The binder covered an exposed β-strand, the loops around it and parts of neighbouring helices on the target, a 4-methyl-5(β-hydroxyethyl)-thiazole monophosphate biosynthesis protein from Mycoplasmatota (possibly a single domain of it). The binder was a nanobody. Nothing was assayed, and all structures and effects on binding are model predictions.

Target sequence: MKLLVFIEDFFNDIELVTPLSIWKKSNKFSQIDFYHHSLKSARGQFGFAQINNILNDINLDEYDLVFIPGGRGAQDLRKNFDALDKIKKLLKQETKIAMICDAPNVLSEHKIIDSSFTSFPSDWSKEFRKDNYIKTDLVITSKFMSASSAAVAEKLAYCVLANIFSQQAAIDTFKSITGTTDITYLEHLLIK

Starting nanobody: QVQLVESGGGLVQAGGSLRLSCAASGFTYEIVAMYWYRQAPGKEREWVAAITWEDGSTRYADSVKGRFTISRDNAKNTVYLQMNSLKPEDTAVYYCNVLAARGSGIDVAYWGQGTQVTVSA

Co-folded model of the target and the binder:
Amino acid sequence: MKLLVFIEDFFNDIELVTPLSIWKKSNKFSQIDFYHHSLKSARGQFGFAQINNILNDINLDEYDLVFIPGGRGAQDLRKNFDALDKIKKLLKQETKIAMICDAPNVLSEHKIIDSSFTSFPSDWSKEFRKDNYIKTDLVITSKFMSASSAAVAEKLAYCVLANIFSQQAAIDTFKSITGTTDITYLEHLLIK
Amino acid sequence: QVQLVESGGGLVQAGGSLRLSCAASGFTYEIVAMYWYRQAPGKEREWVAAITWEDGSTRYADSVKGRFTISRDNAKNTVYLQMNSLKPEDTAVYYCNVLAARGSGIDVAYWGQGTQVTVSA
């Protein structure tokens, strides 16, 4: 499976690096691409991460999963109609979306979300967090997986492995990263 | 196994009424909210009504306010949508949606198969 990351400058370092590191360890993604219509590189808002291999032209049909990190970069995503139009097109192709922090708020603002979601409770997004907004860590639907904050980044990463690949993929990756056989952490993430 | 079964759809004349039911079974987790959505041919699925399990509060899309009423029967784990003053624009497949808390801040949405509502002029 191939992963597409919609990247903005000043993305949240925790929200990008934590899931990507877990997914890389899983060996489940054959390709991970970063996309922006014009950026050559993007900086983490905390100054620890930098992405230097950003594609400015892509074939949307190649990708099976989309990831949208939050952070201060979400304010640019709000005005990035190239990215938003591509996200809408990917959803019509039944491509699933994992998103975190302010990223779900951006999609709600643009009426892209058609089910329950969670997000960071930012002041600017209050009017876009009403009818189908859930105040929780993580919401799983058929099309979307949304997480509230950087503190949930690890949980979101394992949710993606369990829901996109298999429960066993999440278990194997968790044991590999932690060195333990105790999978209590995953108990509520596994599909039942 | 989580199951949602909608019923009560059918054909009705404009101005008429229908009552939809959604029976939920197989939940081992707490229900957070139940929703009705609808999808007309060639259109995107849209939210219609919601009921929050904790306090019983209800919410409605502007297009159905005053005509539709969502309610619940906790003893039967069933949600209802009373639809009055039906219009041809209400023609759609109506879907039940349940949001359940698995624990540890993880909520999961479940969908029913849908029930067809057709409103003739």
């Amino acid at each position: 499976m191939k992963l597409l990351v919609f990247i903005e400058d000043f993305f949240n370092d925790i929200e990008l690096v934590t899931p990507l590191s877990i997914w890389k360890k899983s060996n489940k993604f054959s390709q991970i691409d970063f996309y922006h219509h014009s950026l050559k590189s993007a900086r983490g808002q905390f100054g620890f991460a930098q992405i230097n291999n950003i594609l400015n032209d892509i074939n949307l049909d190649e990708y099976d999963l989309v990831f949208i990190p939050g952070g201060r970069g979400a304010q640019d995503l709000r005005k990035n109609f190239d990215a938003l139009d591509k996200i809408k097109k990917l959803l019509k192709q039944e491509t699933k979306i994992a998103m975190i922090c302010d990223a779900p708020n951006v999609l709600s603002e643009h009426k892209i979300i058609d089910s329950s979601f969670t997000s960071f409770p930012s002041d600017w997004s209050k009017e876009f967090r009403k009818d189908n907004y859930i105040k929780t860590d993580l919401v799983i639907t058929s099309k979307f997986m949304s997480a509230s904050s950087a503190a949930v980044a690890e949980k979101l990463a394992y949710c993606v492995l369990a829901n996109i690949f298999s429960q066993q993929a999440a278990i194997d990756t968790f044991k590999s990263i932690t060195g333990t056989t105790d999978i209590t952490y995953l108990e509520h993430l596994l599909i039942k | 196994q989580v199951q949602l079964v909608e019923s009560g759809g059918g054909l009705v004349q404009a101005g008429g009424s229908l009552r939809l039911s959604c029976a939920a079974s197989g939940f081992t987790y707490e229900i957070v909210a139940m929703y009705w959505y609808r999808q007309a041919p060639g259109k995107e699925r849209e939210w219609v009504a919601a009921i929050t399990w904790e306090d019983g509060s209800t919410r409605y899309a502007d297009s159905v306010k005053g005509r539709f009423t969502i309610s619940r029967d906790n003893a039967k784990n069933t949600v209802y949508l009373q639809m009055n003053s039906l219009k041809p624009e209400d023609t759609a497949v109506y879907y039940c949606n349940v949001l359940a808390a698995r624990g540890s801040g993880i909520d999961v949405a479940y969908w029913g198969q849908g029930t067809q509502v057709t409103v003739s002029a």

Residues are numbered sequentially along each chain, not by an antibody scheme. At the start, the binder's CDR3 ran alongside the target strand, with G105, D107 and A109 hydrogen-bonding backbone to backbone along target D137–I140. Binder I106 lay against target L138, K155, H188 and L189. Each round made one substitution in the running best.

## Round 1: G105→T

G105→T, in CDR3, gave a much poorer predicted binder. The glycine backbone had hydrogen-bonded to target T136, D137 and L138, but the threonine variant could not be placed reliably. This close approach may leave no room for a side chain.

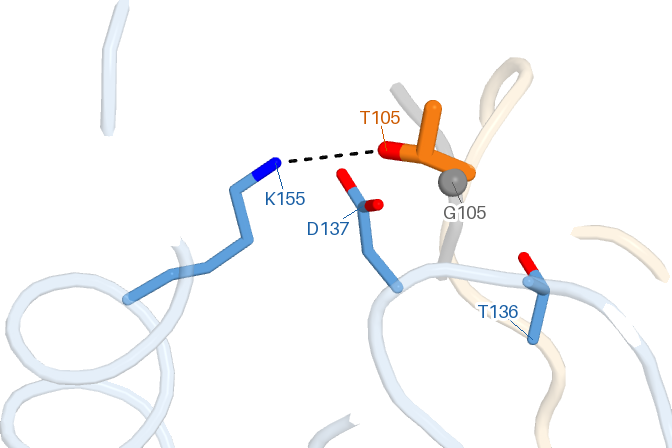
G105→T with target T136, D137 and K155, showing the old side chain in gray, the new in orange and target residues in blue. Only one of the repeated predictions is pictured each time, with dashes for its possible hydrogen bonds; some don't hold up in repeat predictions, and the text doesn't count them.

## Round 2: G105→H

With G105→H, the design was again a much poorer predicted binder, and no dependable binding geometry emerged. Two dissimilar replacements behaving alike suggested a need for glycine's small size or backbone flexibility.

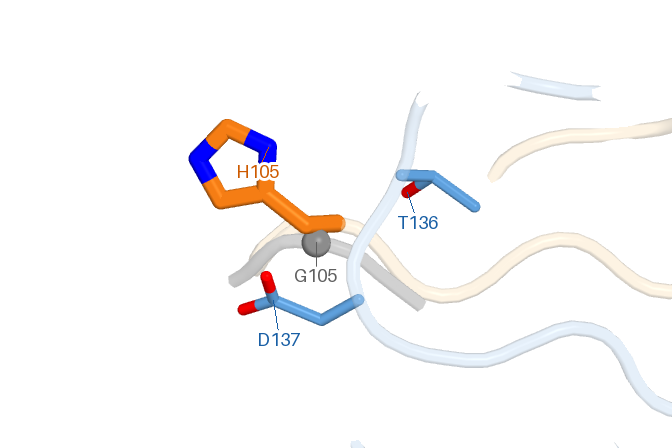
G105→H with target T136 and D137.

## Round 3: V108→R

A much poorer predicted binder resulted from V108→R in CDR3. Valine had rested on target I140, whereas the arginine variant's position was uncertain. A long, charged side chain probably suited this nonpolar spot badly.

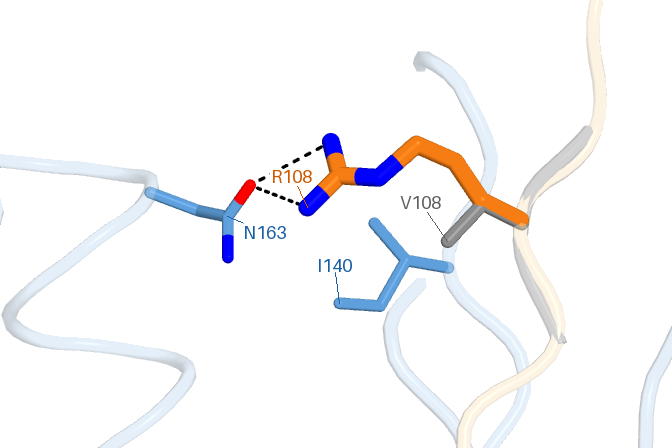
V108→R with target I140 and N163.

## Round 4: D107→Y

D107→Y, also in CDR3, made a better predicted binder and became the running best. Tyrosine kept the contact with target T136 and the backbone bonds to L138 and I140, and additionally reached I134. The gain could reflect either this packing or removal of a negative charge from a fairly nonpolar patch.

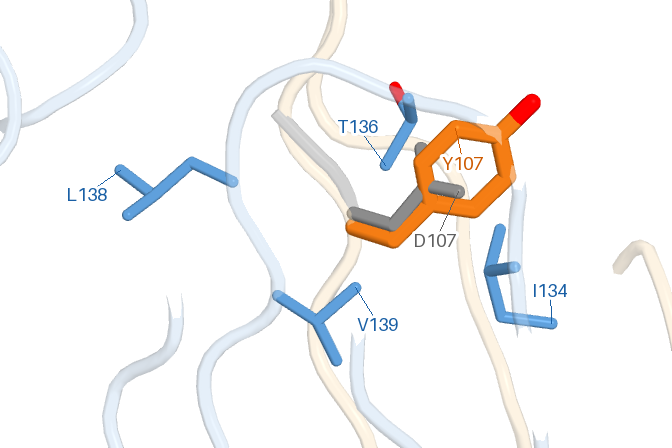
D107→Y with target I134, T136, L138 and V139.

## Round 5: I106→L

The I106→L variant was a much poorer predicted binder. Leucine retained target L138 but exchanged K155, H188 and L189 for I140. Distant contacts also disappeared, including binder Y37 with target S115. Since the residues are isomers, shape probably mattered more than hydrophobicity.

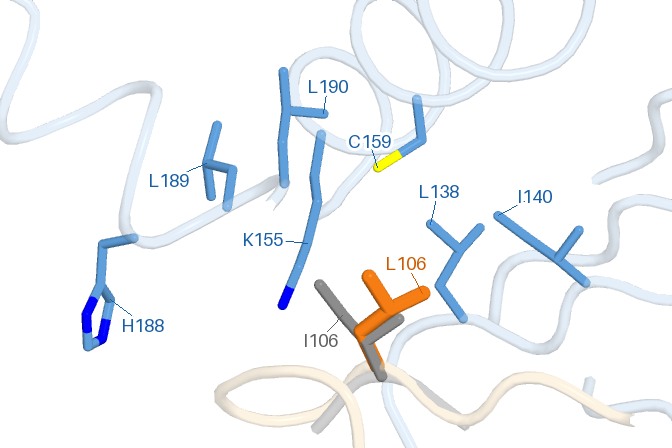
I106→L with target L138, I140, K155, H188 and L189.

## Round 6: V108→I

V108→I yielded a comparable predicted binder and was not kept. Isoleucine sat on target I140 as valine had, so a slightly larger aliphatic group appeared to fit. Binder Y37 and R59 lost touch with target S115 and D131, respectively, without evident cost.

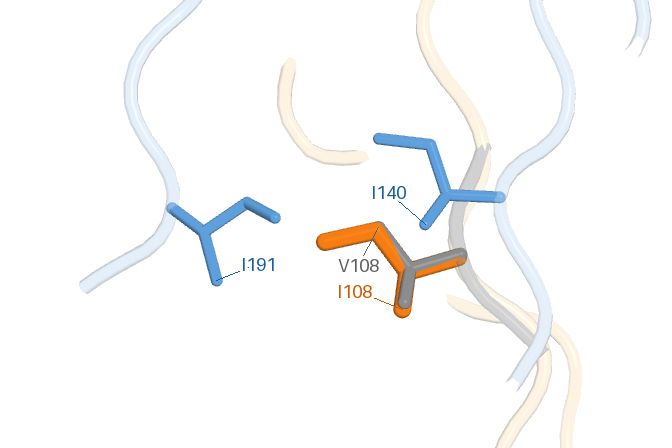
V108→I with target I140 and I191.

## Round 7: Y107→Q

After Y107→Q, the design was neither a better nor a poorer predicted binder, and tyrosine stayed. Glutamine preserved the backbone pairing and the contact with target T136 but not I134. Removing aspartate's charge therefore seemed a likelier explanation for round 4 than adding an aromatic ring.

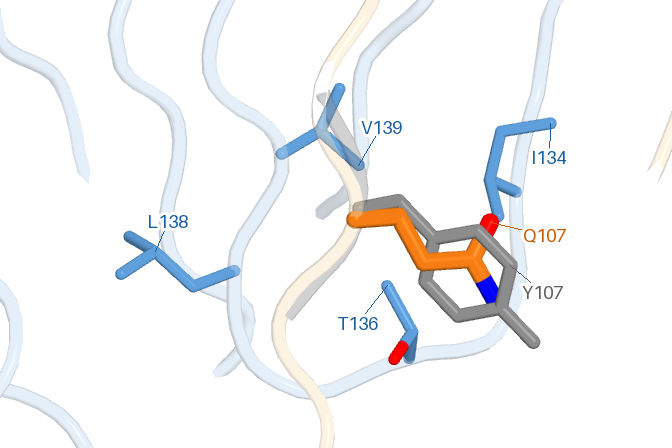
Y107→Q with target I134, T136, L138 and V139.

## Round 8: V108→Y

V108→Y produced a poorer predicted binder. Tyrosine reached beyond target I140 to I191 and N163, hydrogen-bonding to the latter. However, binder S104 and I106 stopped packing against target H188, and binder R102 lost its bond to target L189. The bulky ring may have displaced the loop.

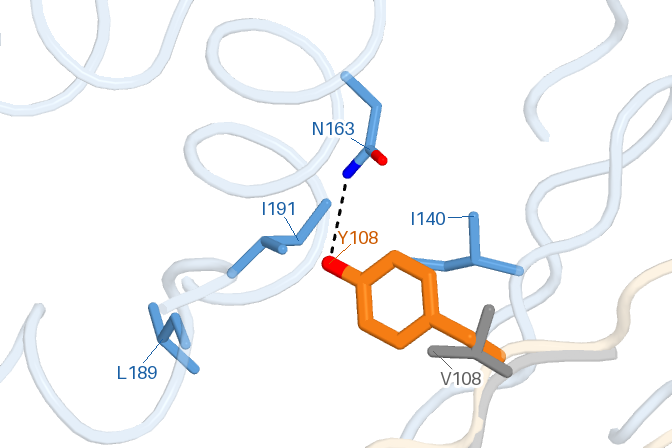
V108→Y with target I140, N163, L189 and I191.

## Round 9: R102→Q

An equivalent predicted binder came from R102→Q in CDR3, and arginine was retained. It had packed against target H188 and bonded to the L189 backbone, while glutamine only grazed L190 and I191. Binder I106 traded target H188 and L189 for I140, and binder S104 gained a bond to the H188 backbone. Contacts near the target's C-terminus thus seemed adaptable.

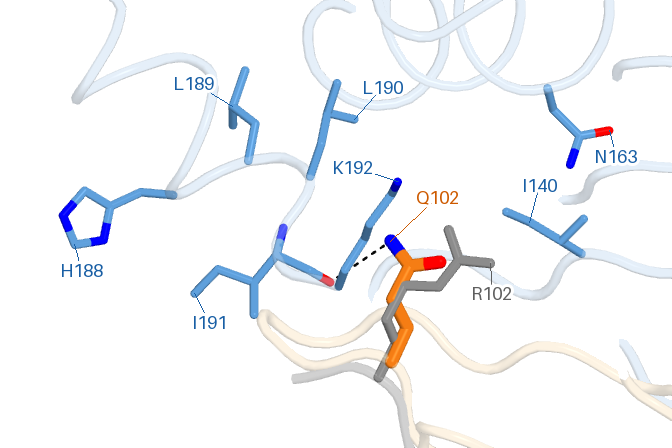
R102→Q with target H188, L189, L190 and I191.

## Round 10: A109→D

A109→D, late in CDR3, gave a much better predicted binder and was carried forward with Y107. Like alanine, aspartate paired with the backbone of target I140 and packed against T141. Binder L99 gained target S116, while binder V108 lost target I140. These small shifts did not explain so large an effect. The carboxylate may suit the polar surroundings, although it formed no salt bridge.

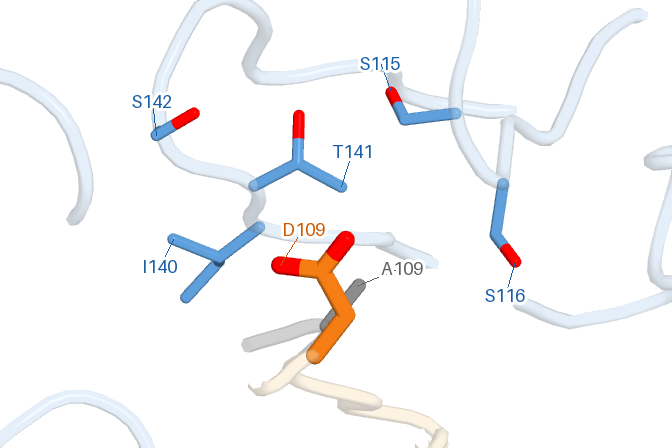
A109→D with target S115, S116, I140, T141 and S142.

## Round 11: A33→R

The CDR1 substitution A33→R left a similar predicted binder and was not adopted. Alanine had made no lasting contact, whereas arginine hydrogen-bonded to the backbone of target Y133. Binder R59 also switched from a backbone bond to a salt bridge with target D131. Such peripheral polar contacts may barely repay the cost of shedding water.

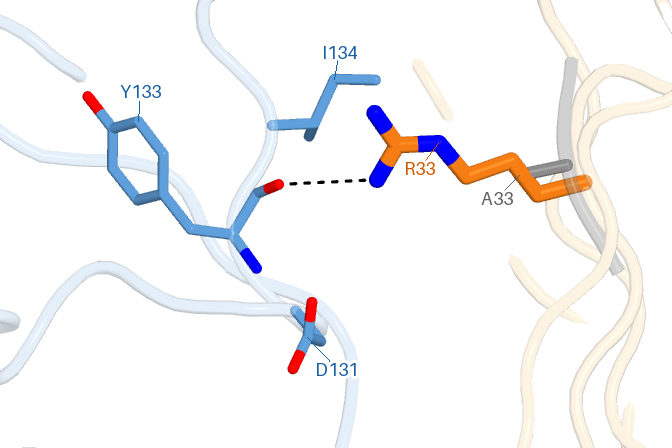
A33→R with target D131, Y133 and I134.

## Round 12: V32→K

V32→K, also in CDR1, was about as good a predicted binder as the running best, which stood. Valine had only brushed target I134, and lysine made no persistent contact, so the position probably contributed little.

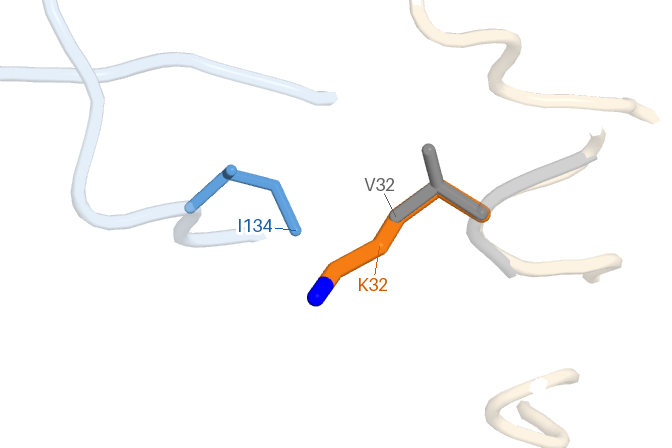
V32→K with target I134.

## Round 13: G103→E

Introducing G103→E in CDR3 made the design a poorer predicted binder. Glycine had scarcely met target H188, while glutamate hydrogen-bonded to it and formed a salt bridge with K192. Binder R102 and I106, however, stopped packing against H188. Lost packing or loop flexibility may have outweighed an exposed charge pair.

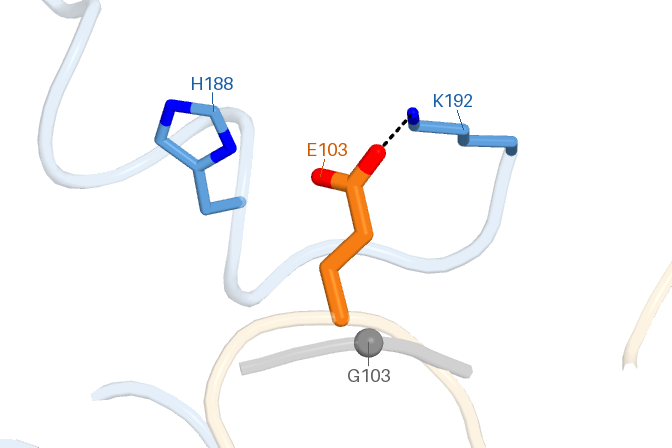
G103→E with target H188 and K192.

## Round 14: L99→T

L99→T, near the start of CDR3, led to a much poorer predicted binder. Leucine had packed against target S116 and I134. Threonine still touched I134 and hydrogen-bonded to S116, but this polar bond probably could not replace leucine's nonpolar bulk.

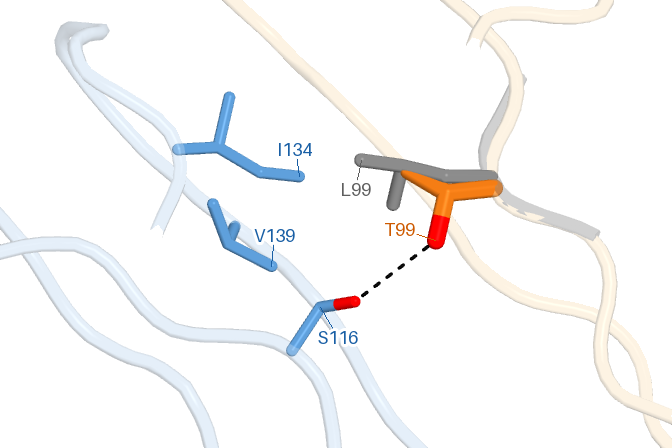
L99→T with target S116, I134 and V139.

## Round 15: D109→M

The design carrying D109→M was a much poorer predicted binder. Methionine kept aspartate's contacts with target I140 and T141 and added S115 and S116. Meanwhile, binder L99 lost target S116, and in the framework, Y37 lost target S115 and R45 its salt bridge to target D114. The long side chain may have crowded this polar loop.

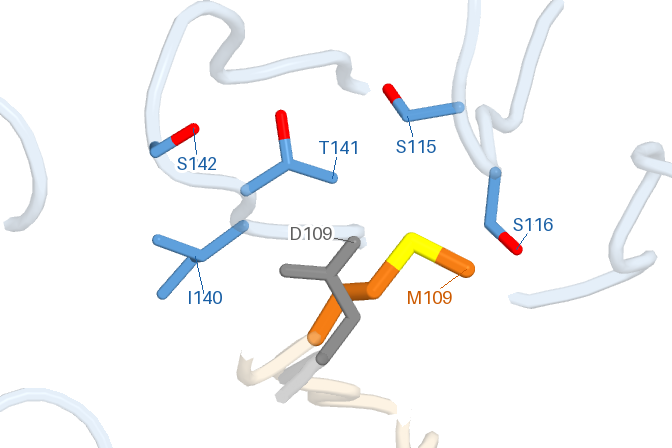
D109→M with target S115, S116, I140 and T141.

## Round 16: I106→Y

I106→Y also gave a much poorer predicted binder. Tyrosine kept target L138, reached I140 and C159 and hydrogen-bonded to N163, but gave up K155, H188 and L189. Leucine had lost the same partners, suggesting that isoleucine's β-branched shape fitted this site.

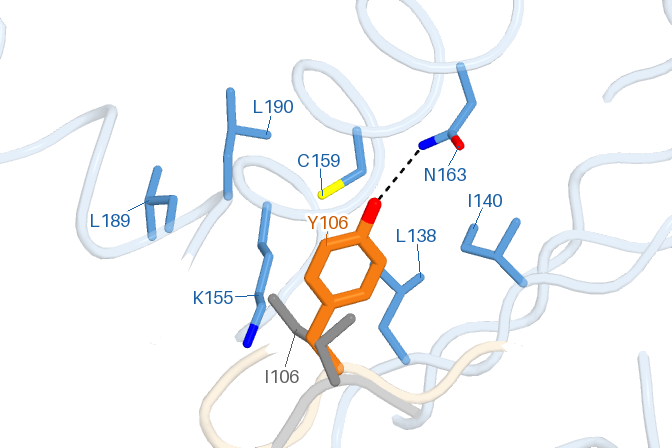
I106→Y with target L138, I140, K155, C159 and N163.

## Round 17: D109→T

With D109→T, the nanobody became a much poorer predicted binder. Threonine reproduced aspartate's contacts with target I140 and T141, although binder L99 again lost target S116. Direct contacts did not explain the drop, which pointed instead to the missing charge.

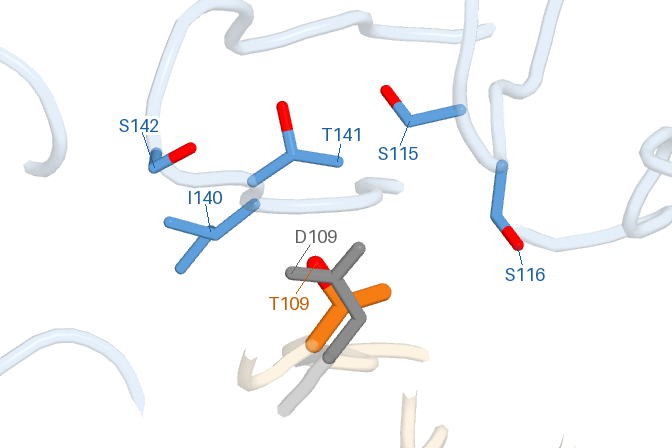
D109→T with target S115, S116, I140 and T141.

## Round 18: D109→S

D109→S was a poorer predicted binder, though less markedly so than the methionine and threonine variants. Serine kept the backbone bond to target I140 but no longer packed against T141, and binder L99 lost target S116. Of the residues tried here, only aspartate came with that L99 contact, so it may help seat the base of the loop.

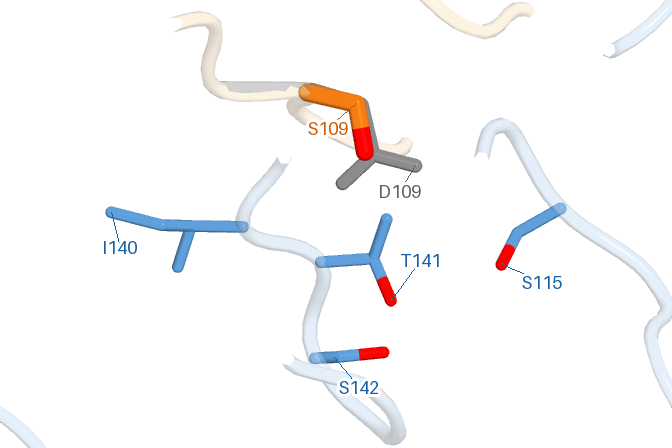
D109→S with target S115, I140, T141 and S142.

## The final design and the target's preferences

The best design overall carried D107→Y/A109→D. It was a much better predicted binder than the starting nanobody, and its interface was modelled with confidence.

Final nanobody: QVQLVESGGGLVQAGGSLRLSCAASGFTYEIVAMYWYRQAPGKEREWVAAITWEDGSTRYADSVKGRFTISRDNAKNTVYLQMNSLKPEDTAVYYCNVLAARGSGIYVDYWGQGTQVTVSA

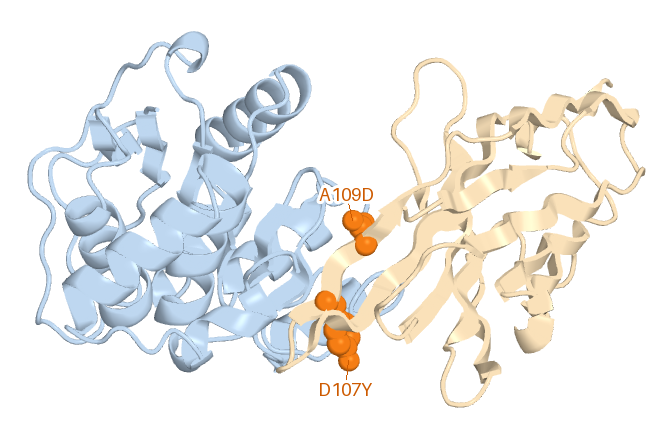
The final complex, with the target in pale blue, the binder in pale orange and the side chains that differ from the start as orange spheres.

The predictions favored a CDR3 whose backbone paired with target D137–I140 through binder positions 105, 107 and 109. Along this stretch they favored glycine at 105, isoleucine at 106 against target L138 and the helices, and an uncharged tyrosine or glutamine at 107 over target T136. Valine or isoleucine suited 108, and aspartate was preferred at 109 beside target T141. Leucine at binder position 99 covered target S116 and I134, while binder positions 32, 33 and 102 tolerated the changes tried.

The predictions disfavored side chains at the loop glycines 103 and 105, a different shape at 106, large residues at 108, a small polar residue at 99 and loss of the carboxylate at 109. Added hydrogen bonds and salt bridges did not by themselves improve predicted binding, and a close fit along the target strand appeared to matter more.